Designing a nanobody against the CUB domain of human procollagen C-endopeptidase enhancer 2

Target sequence: CGGILTGESGFIGSEGFPGVYPPNSKCTWKITVPEGKVVVLNFRFIDLESDNLCRYDFVDVYNGHANGQRIGRFCGTFRPGALVSSGNKMMVQMISDANTAGNGFMAMFSAA

Starting nanobody, numbered sequentially along the chain: DVQLVESGGGLVQAGGSLRLSCAASGFTRSLLMDYWGRQAPGKGREWVSGIFSIDGGKAYASSVKGRFTISRDNAKNTLYLQMNNLKPEDTALYYCAKFTYTRDSNGRRKYKTYWGQGTQVTVSS

A model of the two together, with the target as the first chain:
Amino acid sequence: CGGILTGESGFIGSEGFPGVYPPNSKCTWKITVPEGKVVVLNFRFIDLESDNLCRYDFVDVYNGHANGQRIGRFCGTFRPGALVSSGNKMMVQMISDANTAGNGFMAMFSAA
Amino acid sequence: DVQLVESGGGLVQAGGSLRLSCAASGFTRSLLMDYWGRQAPGKGREWVSGIFSIDGGKAYASSVKGRFTISRDNAKNTLYLQMNNLKPEDTALYYCAKFTYTRDSNGRRKYKTYWGQGTQVTVSS
Repeated sequence: CGGILTGESGFIGSEGFPGVYPPNSKCTWKITVPEGKVVVLNFRFIDLESDNLCRYDFVDVYNGHANGQRIGRFCGTFRPGALVSSGNKMMVQMISDANTAGNGFMAMFSAA
Repeated sequence: DVQLVESGGGLVQAGGSLRLSCAASGFTRSLLMDYWGRQAPGKGREWVSGIFSIDGGKAYASSVKGRFTISRDNAKNTLYLQMNNLKPEDTALYYCAKFTYTRDSNGRRKYKTYWGQGTQVTVSS
């Protein structure tokens, strides 16, 4: 799961989408768009069973590929608005615990 | 009731092309994604390509990107998969699917995926 993605656009998504994602997993996507541009990430679907604080199953989005600031943490079924990195790199991580119930997620990225 | 009927499969030599069609009828649920999957003998199901309803965005599995093209004719309620430069590894039962939802009385989404019976594609070397 996870991957390294380079280019003007592309997509990422949970294993088995649309369908129940693997339990007890950590998947990391590292996105790079051309220099001089920023990554714009738009969720097309999200359904990650968790609580109001997104403590169990969630997707984290970060600036850069390492040690960057977290742009946000997302779970549940509410699709967030566009997420914009500060530079040409973005990292997305999906965490799941032992109990999964949901259809996963899919997001598309583009350079702006 | 939703009914999905695939057609256009068959036997083709490597390097050849096929166009698959998926006619849909009885659809009353909200659509999230139209997609194609495949299942090769002795293998699990593989997601191939999809179109998202929210913006018409298209996605392709890495194994088919650049060779396959997904499209949809909304007037005919038909999903297509143009398969070019076919390889023996593409041999599989190809099925279309619709990832859908309704809302219950509390406004919560209830998801369901519908799939057809599939159409066989066999690519000889």

All structures and binding effects described here are computed predictions; none come from measurements.

1. How would L32G + Y35E change the interaction with the target? Result: It is predicted to weaken it greatly, so the starting nanobody remains the working design. In the binder's CDR1, L32 rests against target F45 and Y35 against target P18. The mutant cannot be placed reliably, so its contacts are unknown. Removing one hydrophobic side chain and putting a charge beside proline probably suits this nonpolar patch poorly.

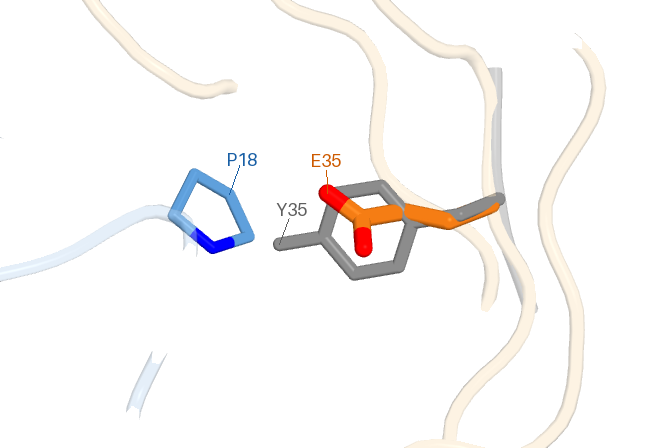
Y35E near target P18, with the mutant laid onto the earlier pose, the old side chain gray, the new one orange and the target blue. These views use one predicted model apiece and draw its polar contacts as dashes; a bond that most other predictions lack is treated as absent in the text.

2. Is it correct to say that I54Y + T113N outperforms the working design? Result: Correct; it is predicted to bind better, and both replacements are kept. In CDR3, T113 only grazes target P18, whereas N113 hydrogen-bonds to its backbone. In CDR2, I54 brushes target R44 and R79, and Y54 brushes only R79. Binder A59 loses its contact with target F11. The new hydrogen bond may explain the gain, but the two replacements are not tested apart.

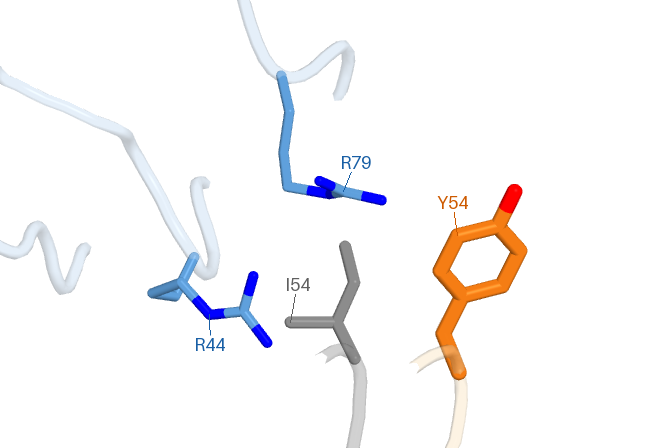
I54Y beside target R44 and R79.

3. Is binding worse or better with D55E + Y111F? Result: Worse, by prediction. Binder D55 in CDR2 forms a salt bridge with target R44, which E55 hardly reaches. In CDR3, F111 keeps the tyrosine's contacts with target F45, D47 and N103. Glutamate preserves the charge but adds a carbon, so the bridge appears to depend on side-chain length too.

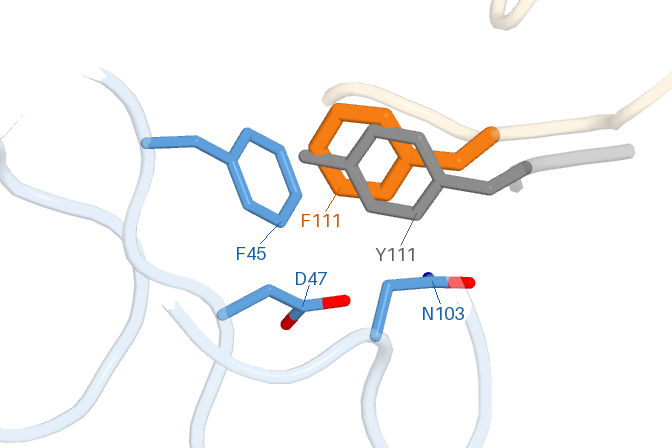
Y111F beside target F45, D47 and N103.

4. Does D55I + Y111F impair binding? Result: Yes, predicted binding is severely impaired. Binder I55 lies against target R44 but cannot pair with its charge as aspartate does. Binder F111 again keeps the tyrosine's neighbors, making the lost salt bridge the likelier cause.

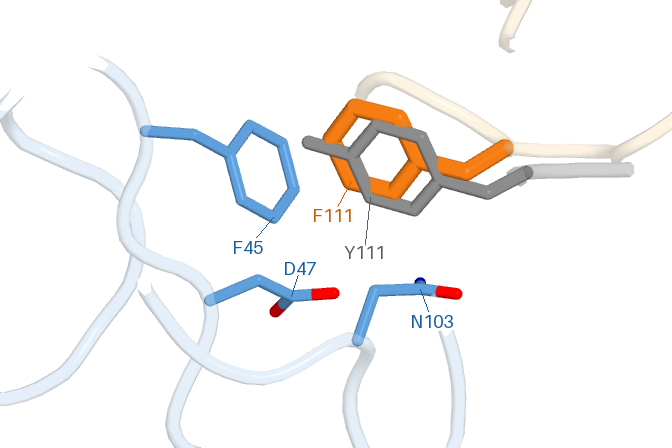
Y111F with target F45, D47 and N103.

5. How would D55F + Y111F change the interaction? Result: It is expected to weaken it. Binder F55 trades the salt bridge for packing against target R44 and R79, while contacts at position 111 hold. The loss is smaller than with isoleucine, perhaps because an aromatic ring can interact favorably with arginine.

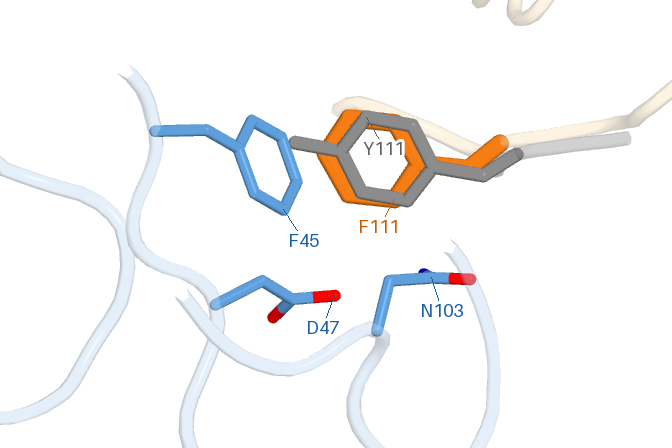
Y111F near target F45, D47 and N103.

6. Does the F99L + Y111H mutant outperform the working design? Result: Yes, in predicted binding, and both CDR3 replacements are carried forward. Binder F99 touches target P18, F45 and N103, while the smaller L99 touches only F45. Binder H111 keeps target F45 and D47, exchanges N103 for T77 and adds a hydrogen bond to D47, a natural partner for a histidine NH. Framework W47 also gains contact with target F17 and P18. Either the new bond or the repacking could be responsible.

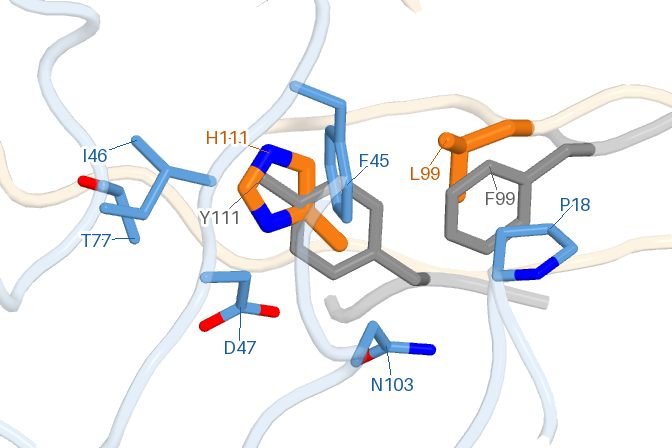
Y111H and F99L among target P18, F45, D47, T77 and N103.

7. Is binding worse or better with L32I + D55Q? Result: Worse, as modelled. Binder I32 meets target F45 as leucine does, but neutral Q55 gives up the salt bridge and only skims target R44. Binder Y54, which in the working design now packs against R44 and hydrogen-bonds to its side chain and backbone, trades those contacts for a bond from its own backbone. The disruption around R44 probably accounts for the loss.

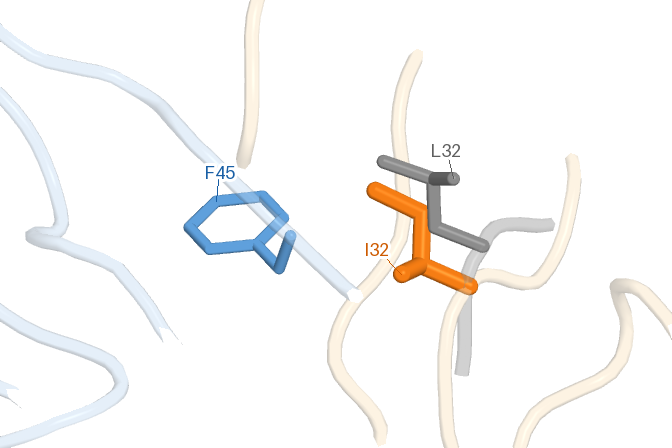
L32I beside target F45.

8. Does F52W + H111Y impair binding? Result: Yes, computed binding falls sharply. Binder F52 in CDR2 sits against target R44 and M106, and W52 reaches F17 and F45 as well. Binder Y111 loses target T77 and the hydrogen bond to D47, while framework W47 loses target P18. The larger tryptophan may crowd the interface despite its added contacts, though its share of the loss is uncertain.

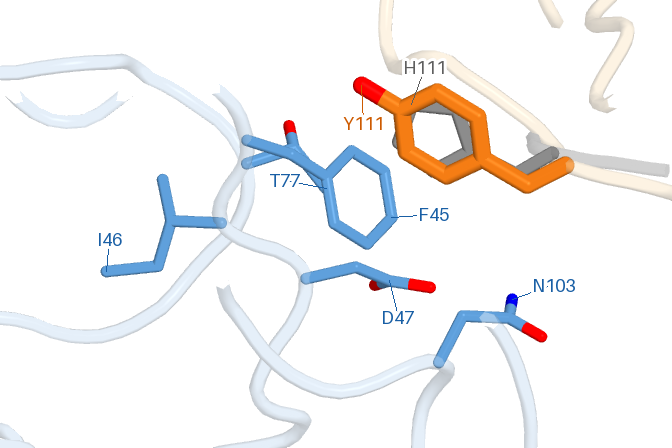
H111Y beside target F45, D47, T77 and N103.

9. How would Y54W + L99W change the interaction? Result: It would weaken it greatly, according to the prediction. Binder W54 still leans on target R44 but loses the tyrosine's hydrogen bonds and its contact with R79. Binder W99 spreads beyond target F45 to F17, P18 and N103. Meanwhile binder L32 loses F45, and binder H111 shifts its hydrogen bond from target D47 to N103. Bulk at position 99 seems to displace its neighbors.

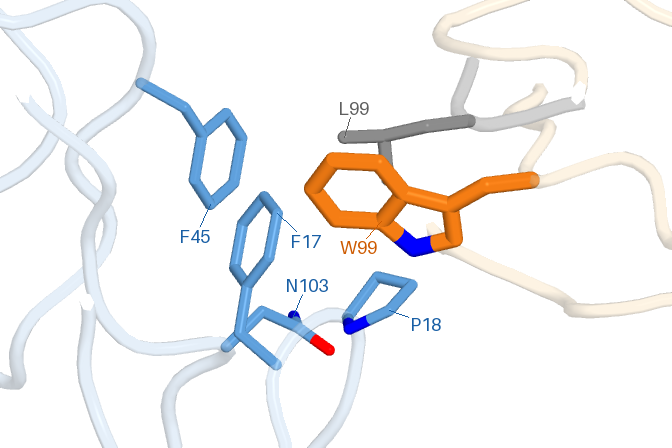
L99W among target F17, P18, F45 and N103.

10. Is it correct to say that Y54N + L99I outperforms the working design? Result: Incorrect; it is predicted to underperform by a wide margin. The shorter binder N54 keeps a hydrogen bond to target R44 but loses the backbone bond and the packing against R44 and R79. Binder I99 retains target F45 and adds P18. The missing ring, isoleucine's different branching or both may be at fault.

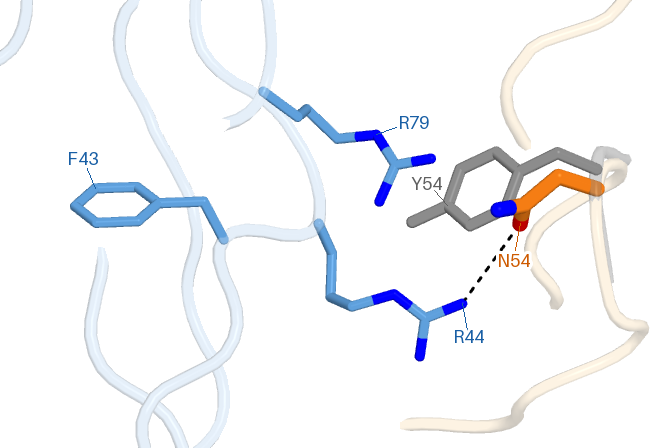
Y54N beside target F43, R44 and R79.

11. Is binding worse or better with R29D + H111Y? Result: Predicted binding is worse. Neither arginine nor aspartate at CDR1 position 29 makes lasting contact with the target. Binder Y111 keeps target F45 and D47 but again lacks T77 and the hydrogen bond. That is the visible change, although the charge reversal could act indirectly.

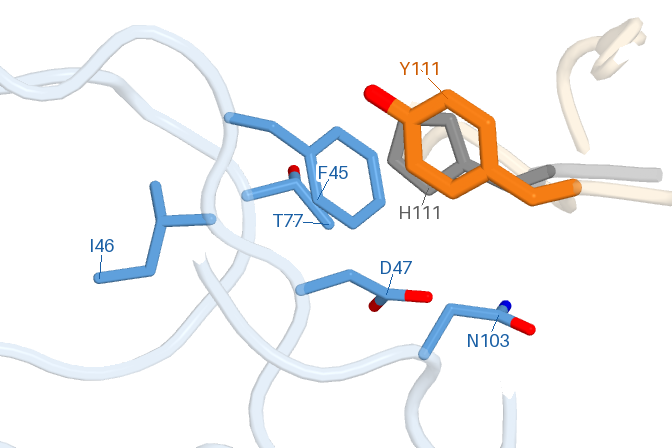
H111Y with target F45, D47, T77 and N103.

12. Does Y54A + L99Y impair binding? Result: Yes, heavily in the model. Binder A54 loses all hold on target R44 and R79, while Y99 extends from target F45 to F17, P18 and N103. Binder M33 and F52 gain F45 and N113 packs against P18, but binder H111 loses F45 and W47 loses F17 and P18. This repacking apparently fails to repay the lost contacts.

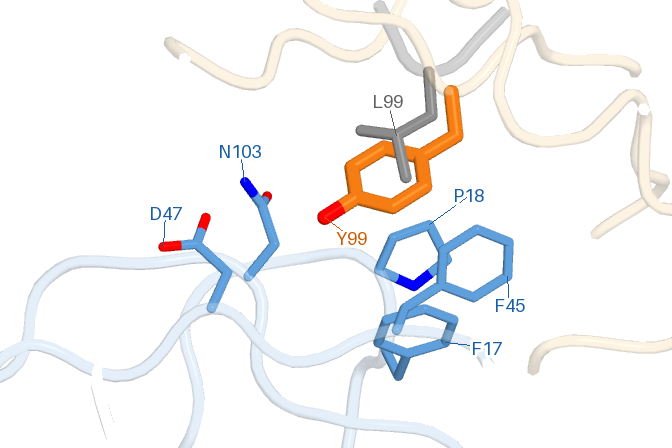
L99Y among target F17, P18, F45, D47 and N103.

13. How would R103I + H111Y change the interaction? Result: It likely wouldn't change it; predicted binding is about level, and the working design stays. Binder position 103 in CDR3 has no stable target contact with either residue. Binder Y111 loses the hydrogen bond to target D47 but this time keeps T77 alongside F45 and D47. Either that bond matters little by itself, or R103I compensates in a way the contacts do not show.

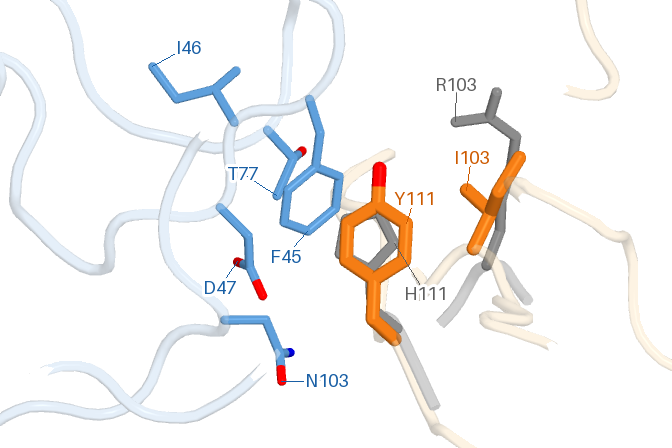
Binder H111Y and R103I with target F45, D47, T77 and N103.

14. Does the Y35N + D55S mutant outperform the working design? Result: No, it is predicted to fall far short. It removes both the binder ring that lies against target P18 and the charge that pairs with target R44. No dependable bound arrangement emerges, which suggests that small polar side chains cannot cover both roles.

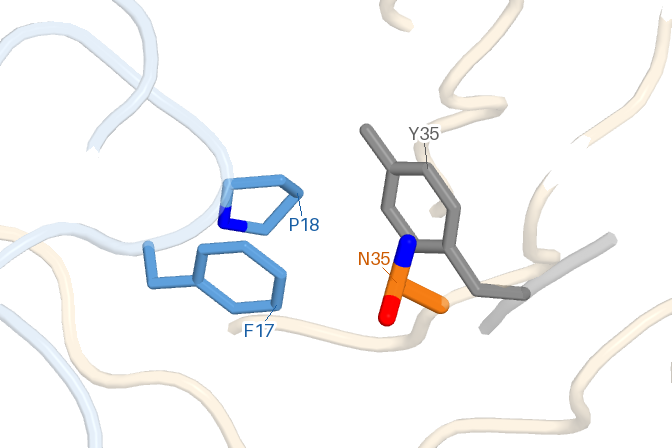
Y35N near target F17 and P18.

15. Is binding worse or better with L32V + K110R? Result: Better, by prediction, and both replacements join the working design. Binder V32 keeps leucine's contact with target F45. In CDR3, K110 has no steady partner, whereas R110 forms a salt bridge with target E49. Framework W47 loses target P18. Arginine's longer reach and broad charged group plausibly help, though valine may contribute too.

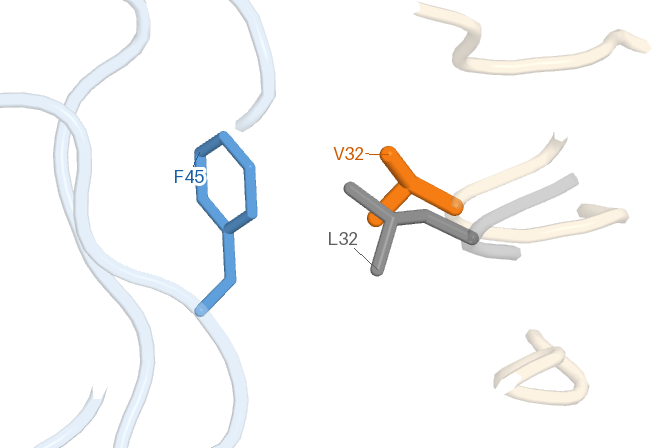
L32V beside target F45.

16. Does L99F + H111V impair binding? Result: Yes, the predicted loss is large, and the mutant is dropped. Binder F99 adds target F17 and P18 to F45, and framework W47 moves from F17 to P18. Binder V111 touches only target N103, giving up F45, T77 and the bond to D47. Valine is probably too short to fill the space that a ring occupies here.

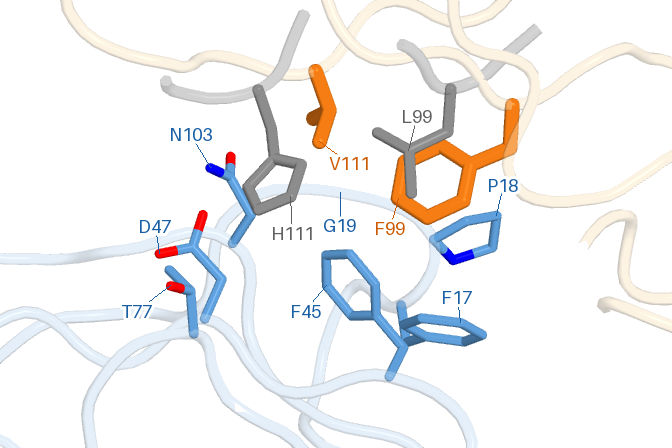
H111V and L99F among target F17, P18, F45, D47, T77 and N103.

The best design is mutant 15, which carries L32V + I54Y + F99L + K110R + Y111H + T113N. It is predicted to bind far better than the starting nanobody, and its interface is modelled with confidence.

Final sequence: DVQLVESGGGLVQAGGSLRLSCAASGFTRSLVMDYWGRQAPGKGREWVSGIFSYDGGKAYASSVKGRFTISRDNAKNTLYLQMNNLKPEDTALYYCAKLTYTRDSNGRRRHKNYWGQGTQVTVSS

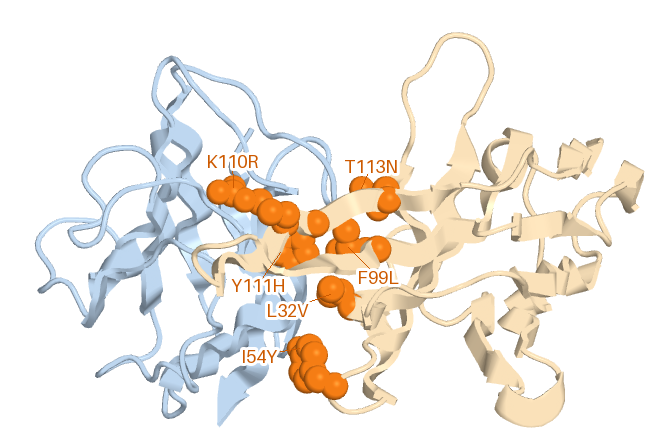
The final complex, with the target pale blue, the binder pale orange and side chains that differ from the start as orange spheres.

The predictions favor a binder that covers the target's nonpolar F17, P18, F45 and M106 with hydrophobic side chains. Binder V32 and L99 meet F45, M33 and Y35 meet P18, M33 and W47 meet F17, and W47 and F52 meet M106.

Around this patch, they favor matched polar partners. Target R44 takes a short acid at binder position 55 and a hydrogen-bonding tyrosine at 54. Target E49 pairs with binder R108 and R110, target T77 supports binder R109, and the backbone of target P18 bonds to binder N113. Position 111 suits a ring against target F45 and D47, with histidine adding a hydrogen bond and tyrosine tolerated in one pairing.

Since every mutant carries two replacements, the cautions are inferences. The predictions disfavor replacing binder D55, putting small or charged residues in place of Y35, giving up Y54, enlarging F52 or removing the ring at 111. They also disfavor exchanging L99 for an aromatic residue or isoleucine, even though each of those touches more of the target.